# Binder edits against 60S ribosomal protein L40

The target was a Sordariomycetes protein annotated as 60S ribosomal protein L40, possibly one domain of it. Its site comprised a methionine-rich strand and neighbouring helices and loops.

Target sequence: MALAGRVVLITGGSNGIGKACIERLARDGASVVINYYSDEAGANALVSSIGEERALAVQADASTMNGITKLINETVKKFDHIDVVMANAAMMMMRNVENTTEKDFDTMFNLNVKGPYFLAQKAAPHIRDGGSIIFVSTGICHHSLVLPEYLLYASTKGAIEQMTRVMSKGLASKGITVNAVGPGPTATELFFKGKSEAQIEALKKMNPFGRFGEPAEIANVVAFLAGPDSRWVSGQTYLVNGGTMV

Starting binder, a 71-residue minibinder: MKEYVDEILDIFLNNNDSDKIKKVYNKLKKPEDKDKLIVKSLERLAEQGLNEKGFLLHQLFAAFDFDVQRV

Structure prediction before any mutation:
Amino acid sequence: MALAGRVVLITGGSNGIGKACIERLARDGASVVINYYSDEAGANALVSSIGEERALAVQADASTMNGITKLINETVKKFDHIDVVMANAAMMMMRNVENTTEKDFDTMFNLNVKGPYFLAQKAAPHIRDGGSIIFVSTGICHHSLVLPEYLLYASTKGAIEQMTRVMSKGLASKGITVNAVGPGPTATELFFKGKSEAQIEALKKMNPFGRFGEPAEIANVVAFLAGPDSRWVSGQTYLVNGGTMV
Amino acid sequence: MKEYVDEILDIFLNNNDSDKIKKVYNKLKKPEDKDKLIVKSLERLAEQGLNEKGFLLHQLFAAFDFDVQRV
């Protein structure tokens, strides 16, 4: 199995894209640490499905130093090392130049930027040679038609993309690659919430392929970046969106 | 309904004023009428070949009812 003996830590791992990544990497032989904030049931279901010998659920606030320290300590306690970190936990608020409050700014930057930054920093001493750090960005950072209401969110993901480029250089001497994935609209429970069937059908027409991406299709790219075939891929952002945002 | 869609798209495509879009959106009181507005606006953008703008407009509509999304 391509990931046998590898230890993978994913924040926001209990649902959506994070869950699909956990499932895929475990199926490829990895041991997985599933961080969740509030979705204990989802995280525990994944542990039961994978088995406690190769899966660990850890409740932690990935926006805080205490939460990050807990995640690293529990991972190392259970599995002795780390090979792959995916900083997937994030949030989005629609804020423009007029309505961004300091509180909203701090909340978004703490989870979307500070969390990934220090997760990578704290994990790096434990990541073995040939390891991988995977950040999550967005096609919005590359879209010339971006709405002003994306100011705050896109700013956090712009920071992520720059961290990806620069951190890849700083960790190369440890044999660690650093990349980002930028998903588009993806068929997750969160994406469907609050949408009628008519809205969903209309949204499918917005994609060149006439459908949404599946979480597993994002997980396929993550598996490539987490595995041995991507050792010369570093500092890159991969937009995985069926051509919706190019 | 047509007049609401026309107004939304005129605002969105020409001056992108989210506050004006929200005001038109909130003139419709029934959830099913809001749903029809969303669907017809997206369909009109697709008919014009403006599909990428459809995702952006939809996210704006969603933000009127939900402020924070956590992964």
């Amino acid at each position: 199995m391509a990931l046998a003996g590898r230890v993978v830590l994913i924040t926001g791992g209990s649902n959506g894209i994070g869950k699909a990544c956990i499932e895929r990497l475990a199926r490829d032989g990895a041991s997985v640490v599933i961080n969740y904030y509030s979705d204990e049931a989802g995280a525990n279901a994944l542990v039961s499905s994978i088995g406690e010998e190769r899966a660990l659920a850890v409740q932690a606030d990935a926006s805080t130093m205490n939460g990050i320290t807990k995640l690293i300590n529990e991972t190392v306690k259970k599995f002795d090392h780390i090979d792959v970190v995916m900083a997937n936990a994030a949030m989005m608020m629609m804020r423009n130049v007029e309505n961004t409050t300091e509180k909203d700014f701090d909340t978004m930057f703490n989870l979307n930027v500070k969390g990934p930054y220090f997760l990578a920093q704290k994990a790096a001493p434990h990541i073995r040679d040939g390891g991988s750090i995977i950040f999550v960005s967005t096609g919005i950072c590359h879209h010339s038609l971006v709405l002003p209401e994306y100011l705050l969110y896109a700013s956090t993901k712009g920071a992520i993309e720059q961290m990806t480029r620069v951190m890849s250089k700083g960790l190369a001497s440890k044999g660690i690659t650093v990349n980002a994935v930028g998903p588009g609209p993806t068929a997750t429970e969160l994406f469907f919430k609050g949408k009628s069937e008519a809205q969903i059908e209309a949204l499918k027409k917005m994609n060149p392929f006439g459908r949404f991406g599946e979480p597993a299709e994002i997980a396929n790219v993550v598996a490539f970046l987490a595995g041995p075939d991507s050792r010369w891929v570093s500092g890159q952002t991969y937009l995985v969106n069926g051509g919706t945002m190019v | 309904m047509k007049e609401y869609v026309d107004e939304i798209l005129d605002i969105f495509l020409n001056n992108n004023d989210s506050d004006k879009i929200k005001k038109v959106y909130n003139k419709l009181k029934k959830p099913e009428d809001k749903d029809k507005l969303i669907v017809k606006s997206l369909e009109r953008l697709a008919e014009q070949g403006l599909n990428e703008k459809g995702f952006l407009l939809h996210q704006l509509f969603a933000a009127f009812d939900f402020d924070v999304q956590r992964v």

The binder's third helix lay against target residues Ser196 to Leu203, its fourth reached from target Met206 to Tyr150, and its terminal strand paired with target Ala90 and Met92. Each candidate was made by editing the working design, the best binder up to that point. All structures and outcomes were computed, and none was tested experimentally.

## Candidate 1

I38T with L42T was predicted to be severely damaging. In the binder's third helix, Ile38 had rested against target Gln199, and Leu42 against target Ala202 and Leu203. Smaller, more polar threonines probably covered this surface poorly, though the edited binder could not be placed reliably.

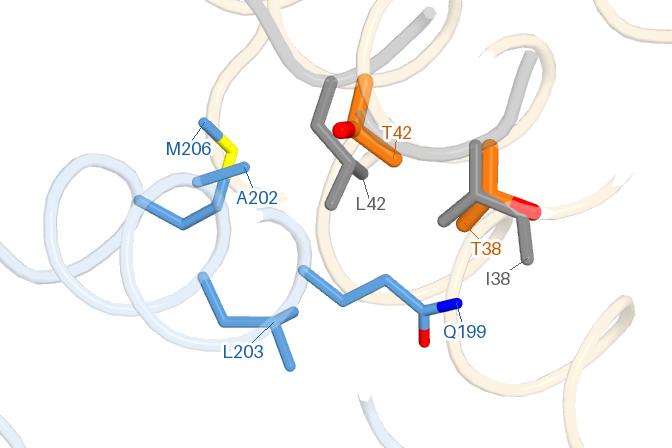
I38T and L42T near target Gln199, Ala202 and Leu203, with old side chains gray, new ones orange and target residues blue. Only one of the repeated predictions is pictured each time, with dashes for its possible hydrogen bonds; the text goes by what most predictions agree on, which may be fewer bonds.

## Candidate 2

V39P, L42V and K53E greatly reduced predicted binding and left the binder's position uncertain. The original residues had touched target Ala198 and Gln199, Ala202 and Leu203, and Leu145, respectively. Proline may have distorted the third helix, but its effect could not be separated from the shorter valine or the charge reversal.

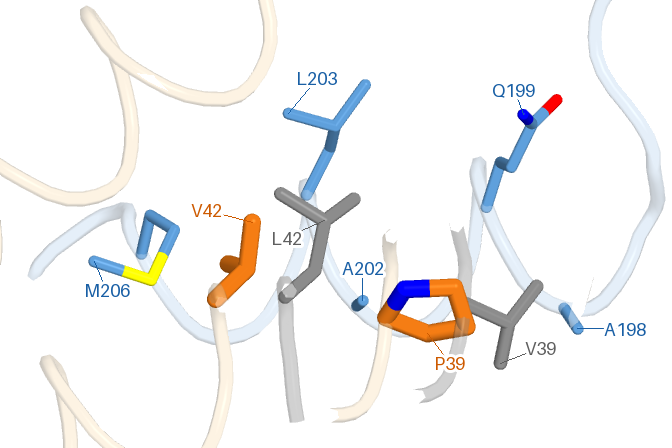
V39P and L42V beside target Ala198, Gln199, Ala202 and Leu203.

## Candidate 3

D35P, D67E and R70Y gave a predicted loss. Binder Glu67 kept the salt bridge to target Arg95, and Tyr70 stayed against target Met91. Pro35, however, could not make the aspartate's hydrogen bonds to target Ser196 and Gln199, and binder His58 also lost its bond to Gln199. Disruption of this polar network was a plausible cause.

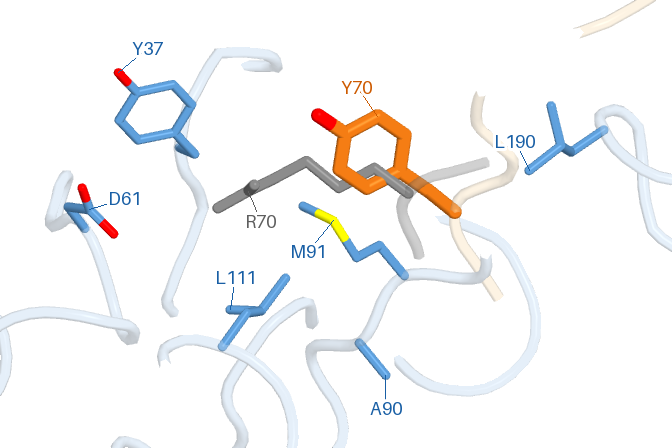
R70Y with target Ala90, Met91, Leu111 and Leu190.

## Candidate 4

S18Y, A46L and G54Y caused a large predicted loss. Binder Ser18 had hydrogen-bonded to target Glu149, while Ala46 and Gly54 had only grazed target Met206. The larger replacements may have crowded the interface, but no dependable model of the complex emerged to show this.

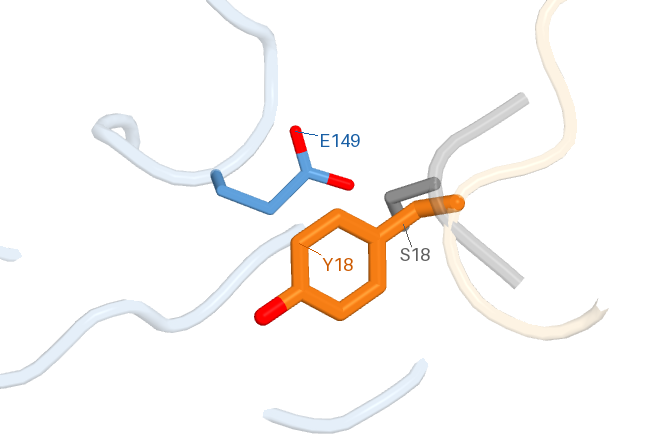
S18Y next to target Glu149.

## Candidate 5

A46H improved predicted binding. Where alanine in the third helix had scarcely reached target Met206, histidine lay against both Lys205 and Met206. Its ring probably helped by covering the nonpolar parts of these residues. This candidate became the working design.

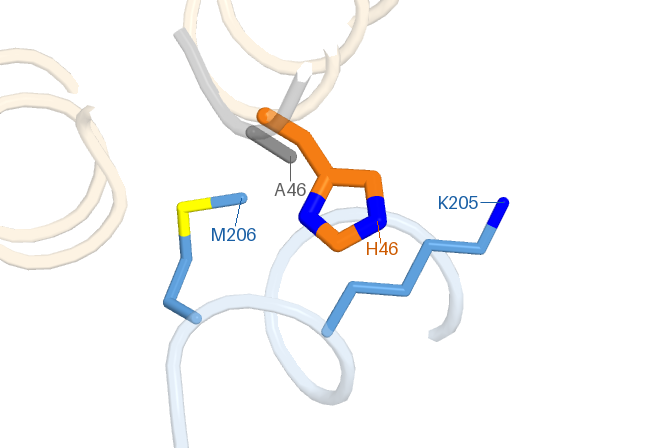
A46H beside target Lys205 and Met206.

## Candidate 6

E52D and L56V left predicted binding essentially unchanged. In the fourth helix, position 52 shifted from target His143 to Leu145, and the shorter Val56 kept target Leu145 and Leu147 but lost His143 and Tyr150. Binder Leu60 picked up target Leu147 as binder Phe12 let go of it. The contacts did not clearly explain why the losses cost so little, and neither edit was kept.

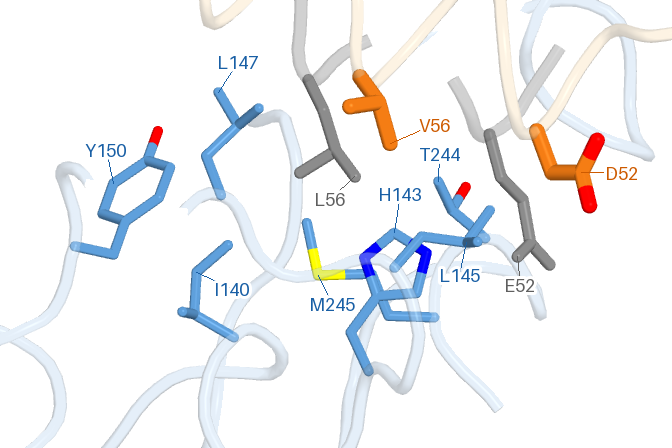
E52D and L56V among target His143, Leu145, Leu147 and Tyr150.

## Candidate 7

F55W, L56M and V71I were together predicted to be advantageous. Binder Trp55 retained target Pro185 and Met206, added Phe191, Leu203, Phe212 and Thr244, and hydrogen-bonded to Asn207. Binder Met56 exchanged target Leu145 for Ile140 and Met245, while Ile71, at the strand's end, newly reached target Met91 and Tyr153. Fuller hydrophobic packing probably accounted for the gain, and all three edits entered the working design.

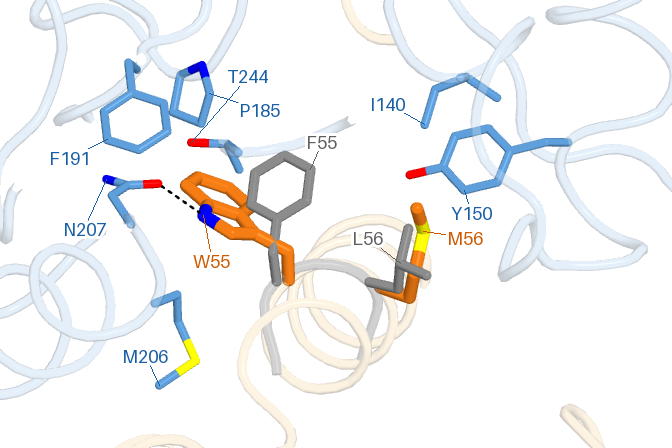
F55W and L56M with target Ile140, Tyr150, Pro185, Phe191 and Asn207.

## Candidate 8

E52Q with I71Y was predicted to be tolerated, without a gain. Binder Gln52 added a hydrogen bond to the backbone of target Thr244. Binder Tyr71 preserved the strand pairing with target Ala90 and the contact with Met91, but lost Tyr153. The effects may have been small or may have cancelled, and the working design stayed as it was.

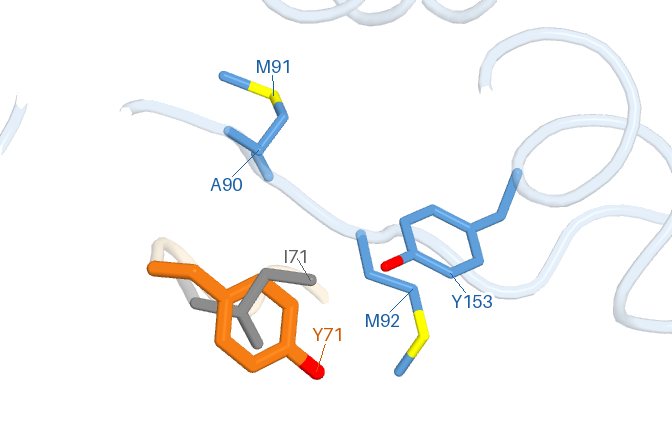
I71Y near target Ala90, Met91, Met92 and Tyr153.

## Candidate 9

W55L and M56H produced a predicted gain. Binder Leu55 kept only target Met206 and Thr244 from the tryptophan's broad footprint. His56, however, hydrogen-bonded to target His143 and Tyr150 while lying against Leu145, Leu147 and Met245, and binder Gln59 gained contact with target Met92 and Met94. A ring with polar nitrogens seemed well suited to the mixed pocket around position 56, though neither edit was tested alone. Both were carried forward.

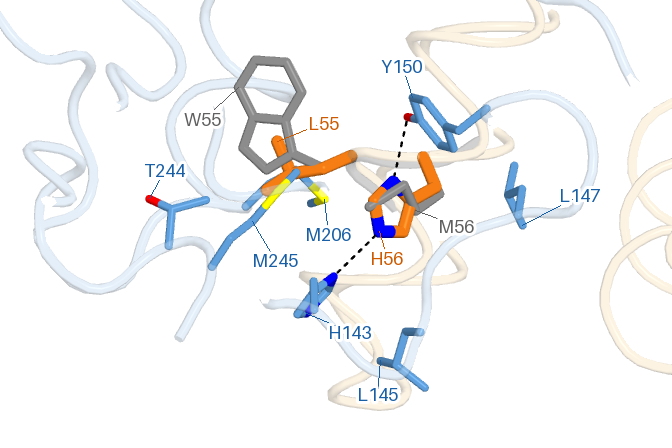
W55L and M56H among target His143, Tyr150, Met206 and Thr244.

## Candidate 10

With D35E and E52Q, predicted binding was reduced. The longer Glu35 still bonded to target Ser196 but no longer to Gln199. Binder Gln52 kept the bond to target His143 and added one to the Thr244 backbone, yet both it and binder His56 lost target Leu145. These losses may have outweighed the new bond.

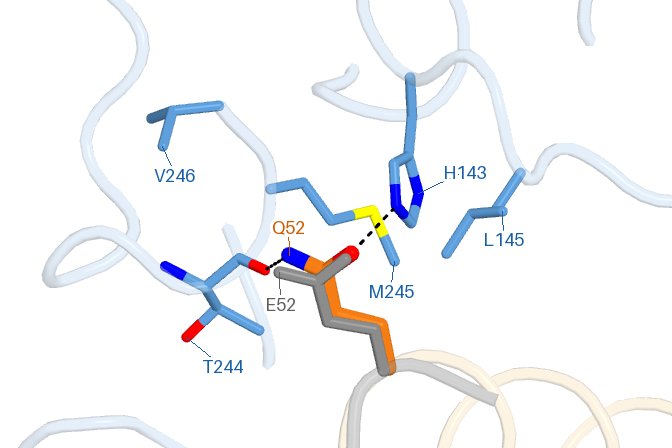
E52Q beside target His143, Leu145 and Thr244.

## Candidate 11

V39W made no appreciable difference to predicted binding. Tryptophan in the third helix touched target Ala198 and Gln199, just as valine had. The position apparently had room for a large ring but offered it no new partner, and the edit was not retained.

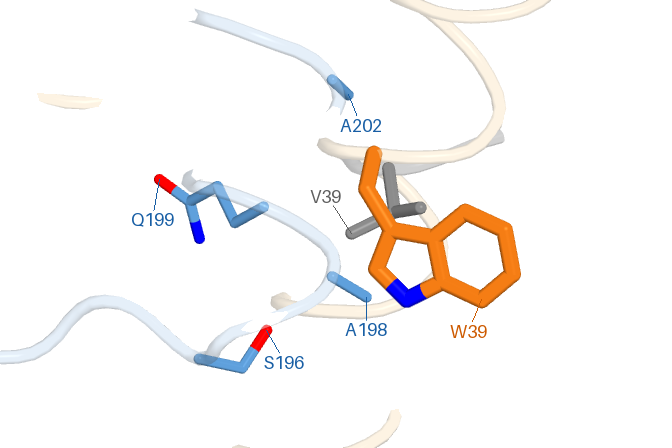
V39W near target Ser196, Ala198, Gln199 and Ala202.

## Candidate 12

D35S, G54I and V68W were predicted to be highly damaging, and no trustworthy arrangement on the target resulted. Binder Asp35 had bonded to target Ser196 and Gln199, Gly54 had sat close to target Met206, and the loop residue Val68 had touched target Met93. Lost hydrogen bonds or added bulk could each have contributed.

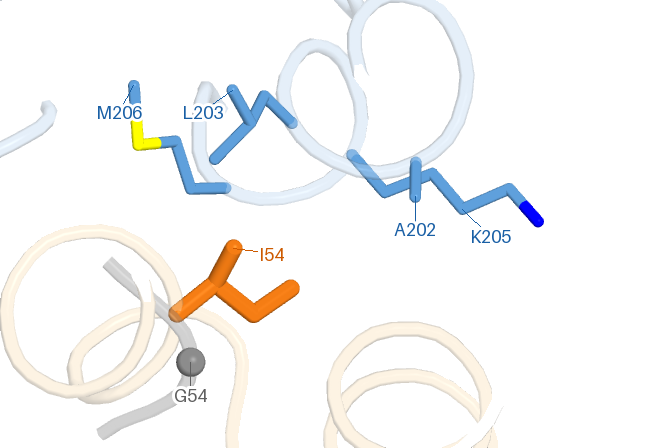
G54I with target Ala202, Leu203, Lys205 and Met206.

## Candidate 13

I38Q, E52Q and A63M sharply reduced predicted binding. Each made a new contact: Gln38 traded packing against target Gln199 for a hydrogen bond, Gln52 bonded to the target Thr244 backbone, and Met63 reached target Met93 as well as Met94. Meanwhile, binder Leu55, His56 and His58 lost packing against target Thr244, Leu145 and Gln199, respectively, suggesting that the fourth helix was less well seated.

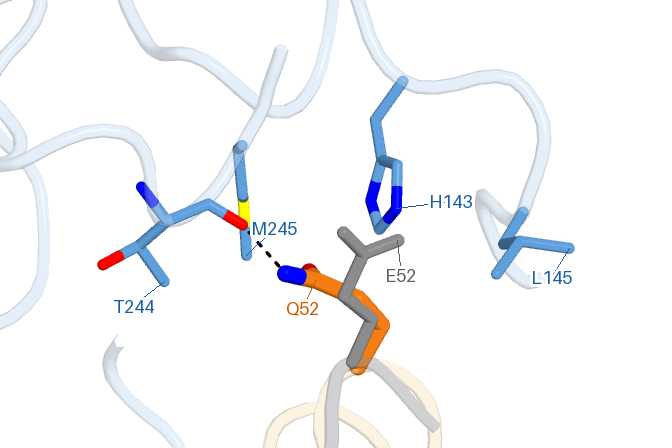
E52Q among target His143, Leu145, Thr244 and Met245.

## Candidate 14

S18V, H58F and Q59G led to a large predicted loss. Binder Val18 and Phe58 lacked the polar groups that had bonded to target Glu149 and Gln199, respectively. Gly59 removed a side chain that had lain across target Met92, Met94 and Tyr150, and glycine also tends to destabilize helices. Any of these changes could have mattered.

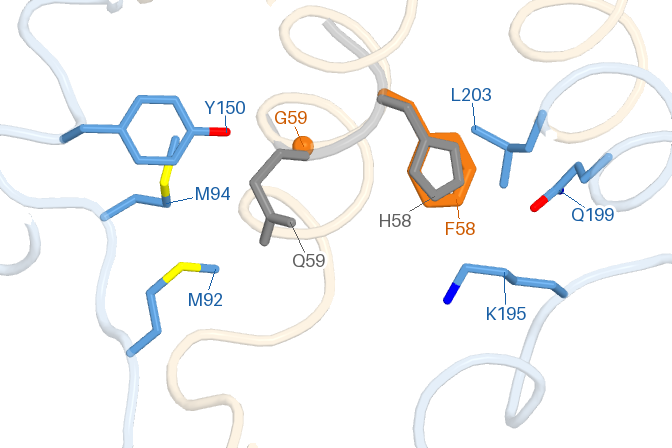
H58F and Q59G with target Met92, Met94, Tyr150, Lys195 and Gln199.

## Candidate 15

Q69W and I71F improved predicted binding. Both strand positions kept their backbone hydrogen bonds, to target Met92 and Ala90, respectively. Trp69 added packing against target Met92 and Leu190, and Phe71 extended beyond target Ala90 and Tyr153 to Met91, Met92 and Leu190. The rings probably buried this hydrophobic patch more fully, and both joined the working design.

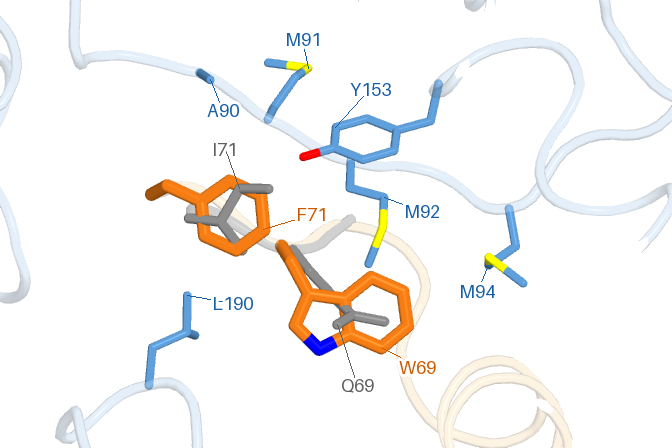
Q69W and I71F against target Ala90, Met91, Met92, Tyr153 and Leu190.

## Candidate 16

G54I alone was predicted to be damaging. Unlike glycine, isoleucine pressed against target Leu203, Lys205 and Met206. However, binder His46 and Asn51 lost their contacts with Met206, and binder Glu52 lost its hydrogen bond to target His143. The added side chain appeared to displace more useful interactions.

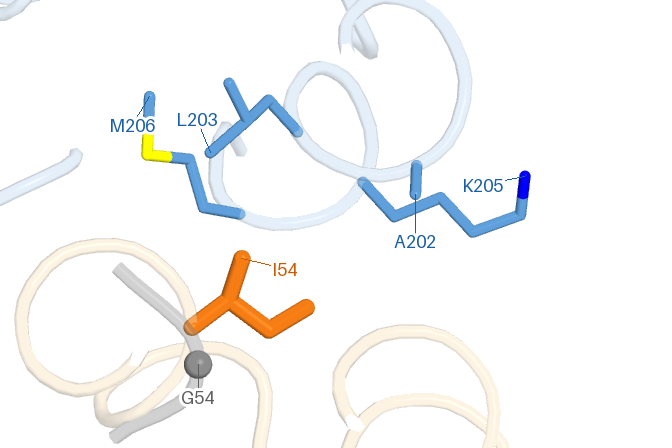
G54I beside target Leu203, Lys205 and Met206.

## Candidate 17

S18R, K53R and R70G greatly reduced predicted binding. Binder Arg18 replaced the serine's hydrogen bond to target Glu149 with a salt bridge, but Arg53 lost target Leu145 and Gly70 lost target Met91. Binder Glu52 also parted from target His143. The salt bridge apparently could not offset a looser fit along both helix and strand.

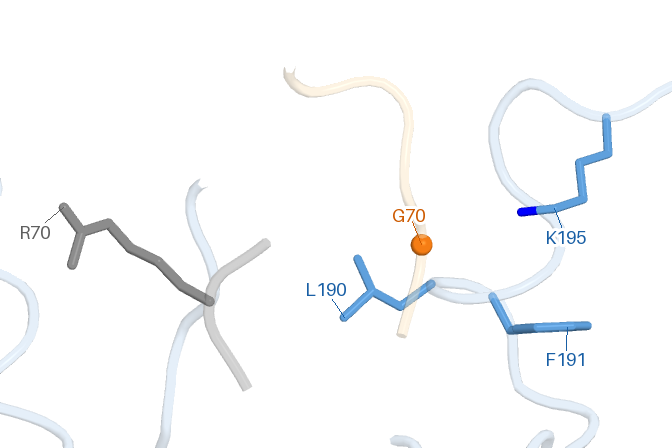
R70G near target Leu190, Phe191 and Lys195, with the old binder superimposed on the new pose.

## Candidate 18

G54P was predicted to be severely damaging. Proline only brushed target Leu203, while binder His46 and Asn51 lost target Met206 and binder Lys53 lost target Leu145. Lacking a backbone amide hydrogen, proline may have distorted the fourth helix as well as intruding where glycine had left room.

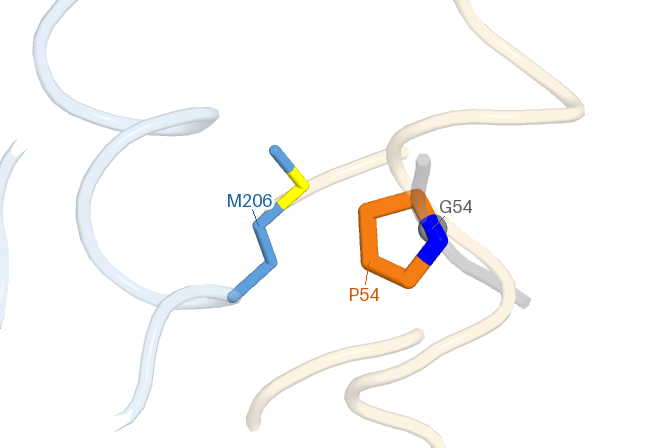
G54P next to target Met206.

## The final design

Candidate 15 was the best overall, with a large predicted gain over the start. It carried A46H, F55L, L56H, Q69W and V71F.

Final sequence: MKEYVDEILDIFLNNNDSDKIKKVYNKLKKPEDKDKLIVKSLERLHEQGLNEKGLHLHQLFAAFDFDVWRF

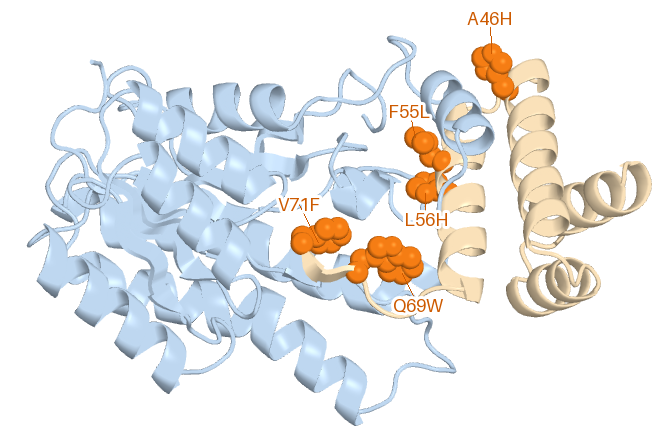
The final complex, with the target pale blue, the binder pale orange and side chains that differ from the start as orange spheres.

## What the predictions favored

The predictions favored a terminal binder strand paired with target Ala90 and Met92, with tryptophan at 69 and phenylalanine at 71 together covering the patch around target Met92 and Leu190. In the fourth helix, they favored histidine at 56, bonded to target His143 and Tyr150, beside a hydrophobic residue at 55 that did not need to be aromatic. Histidine at 46, against target Lys205 and Met206, was the only gain traced to a single edit.

The best design also kept binder Ile38 and Leu42 for nonpolar contact with the target helix, Ser18, Asp35, Glu52 and His58 for hydrogen bonds, Asp67 for its salt bridge, and Lys53, Gln59 and Arg70 for packing. These were only ever edited in combination, so their individual importance remained uncertain.

The clearest thing to avoid was replacing binder Gly54 with a bulky residue or proline. Candidates that put proline in the third helix, made Ile38 polar or cut contacting side chains down to glycine also fared poorly, and added bulk at 39 brought nothing. New contacts were generally not favored when they came at the expense of established ones nearby.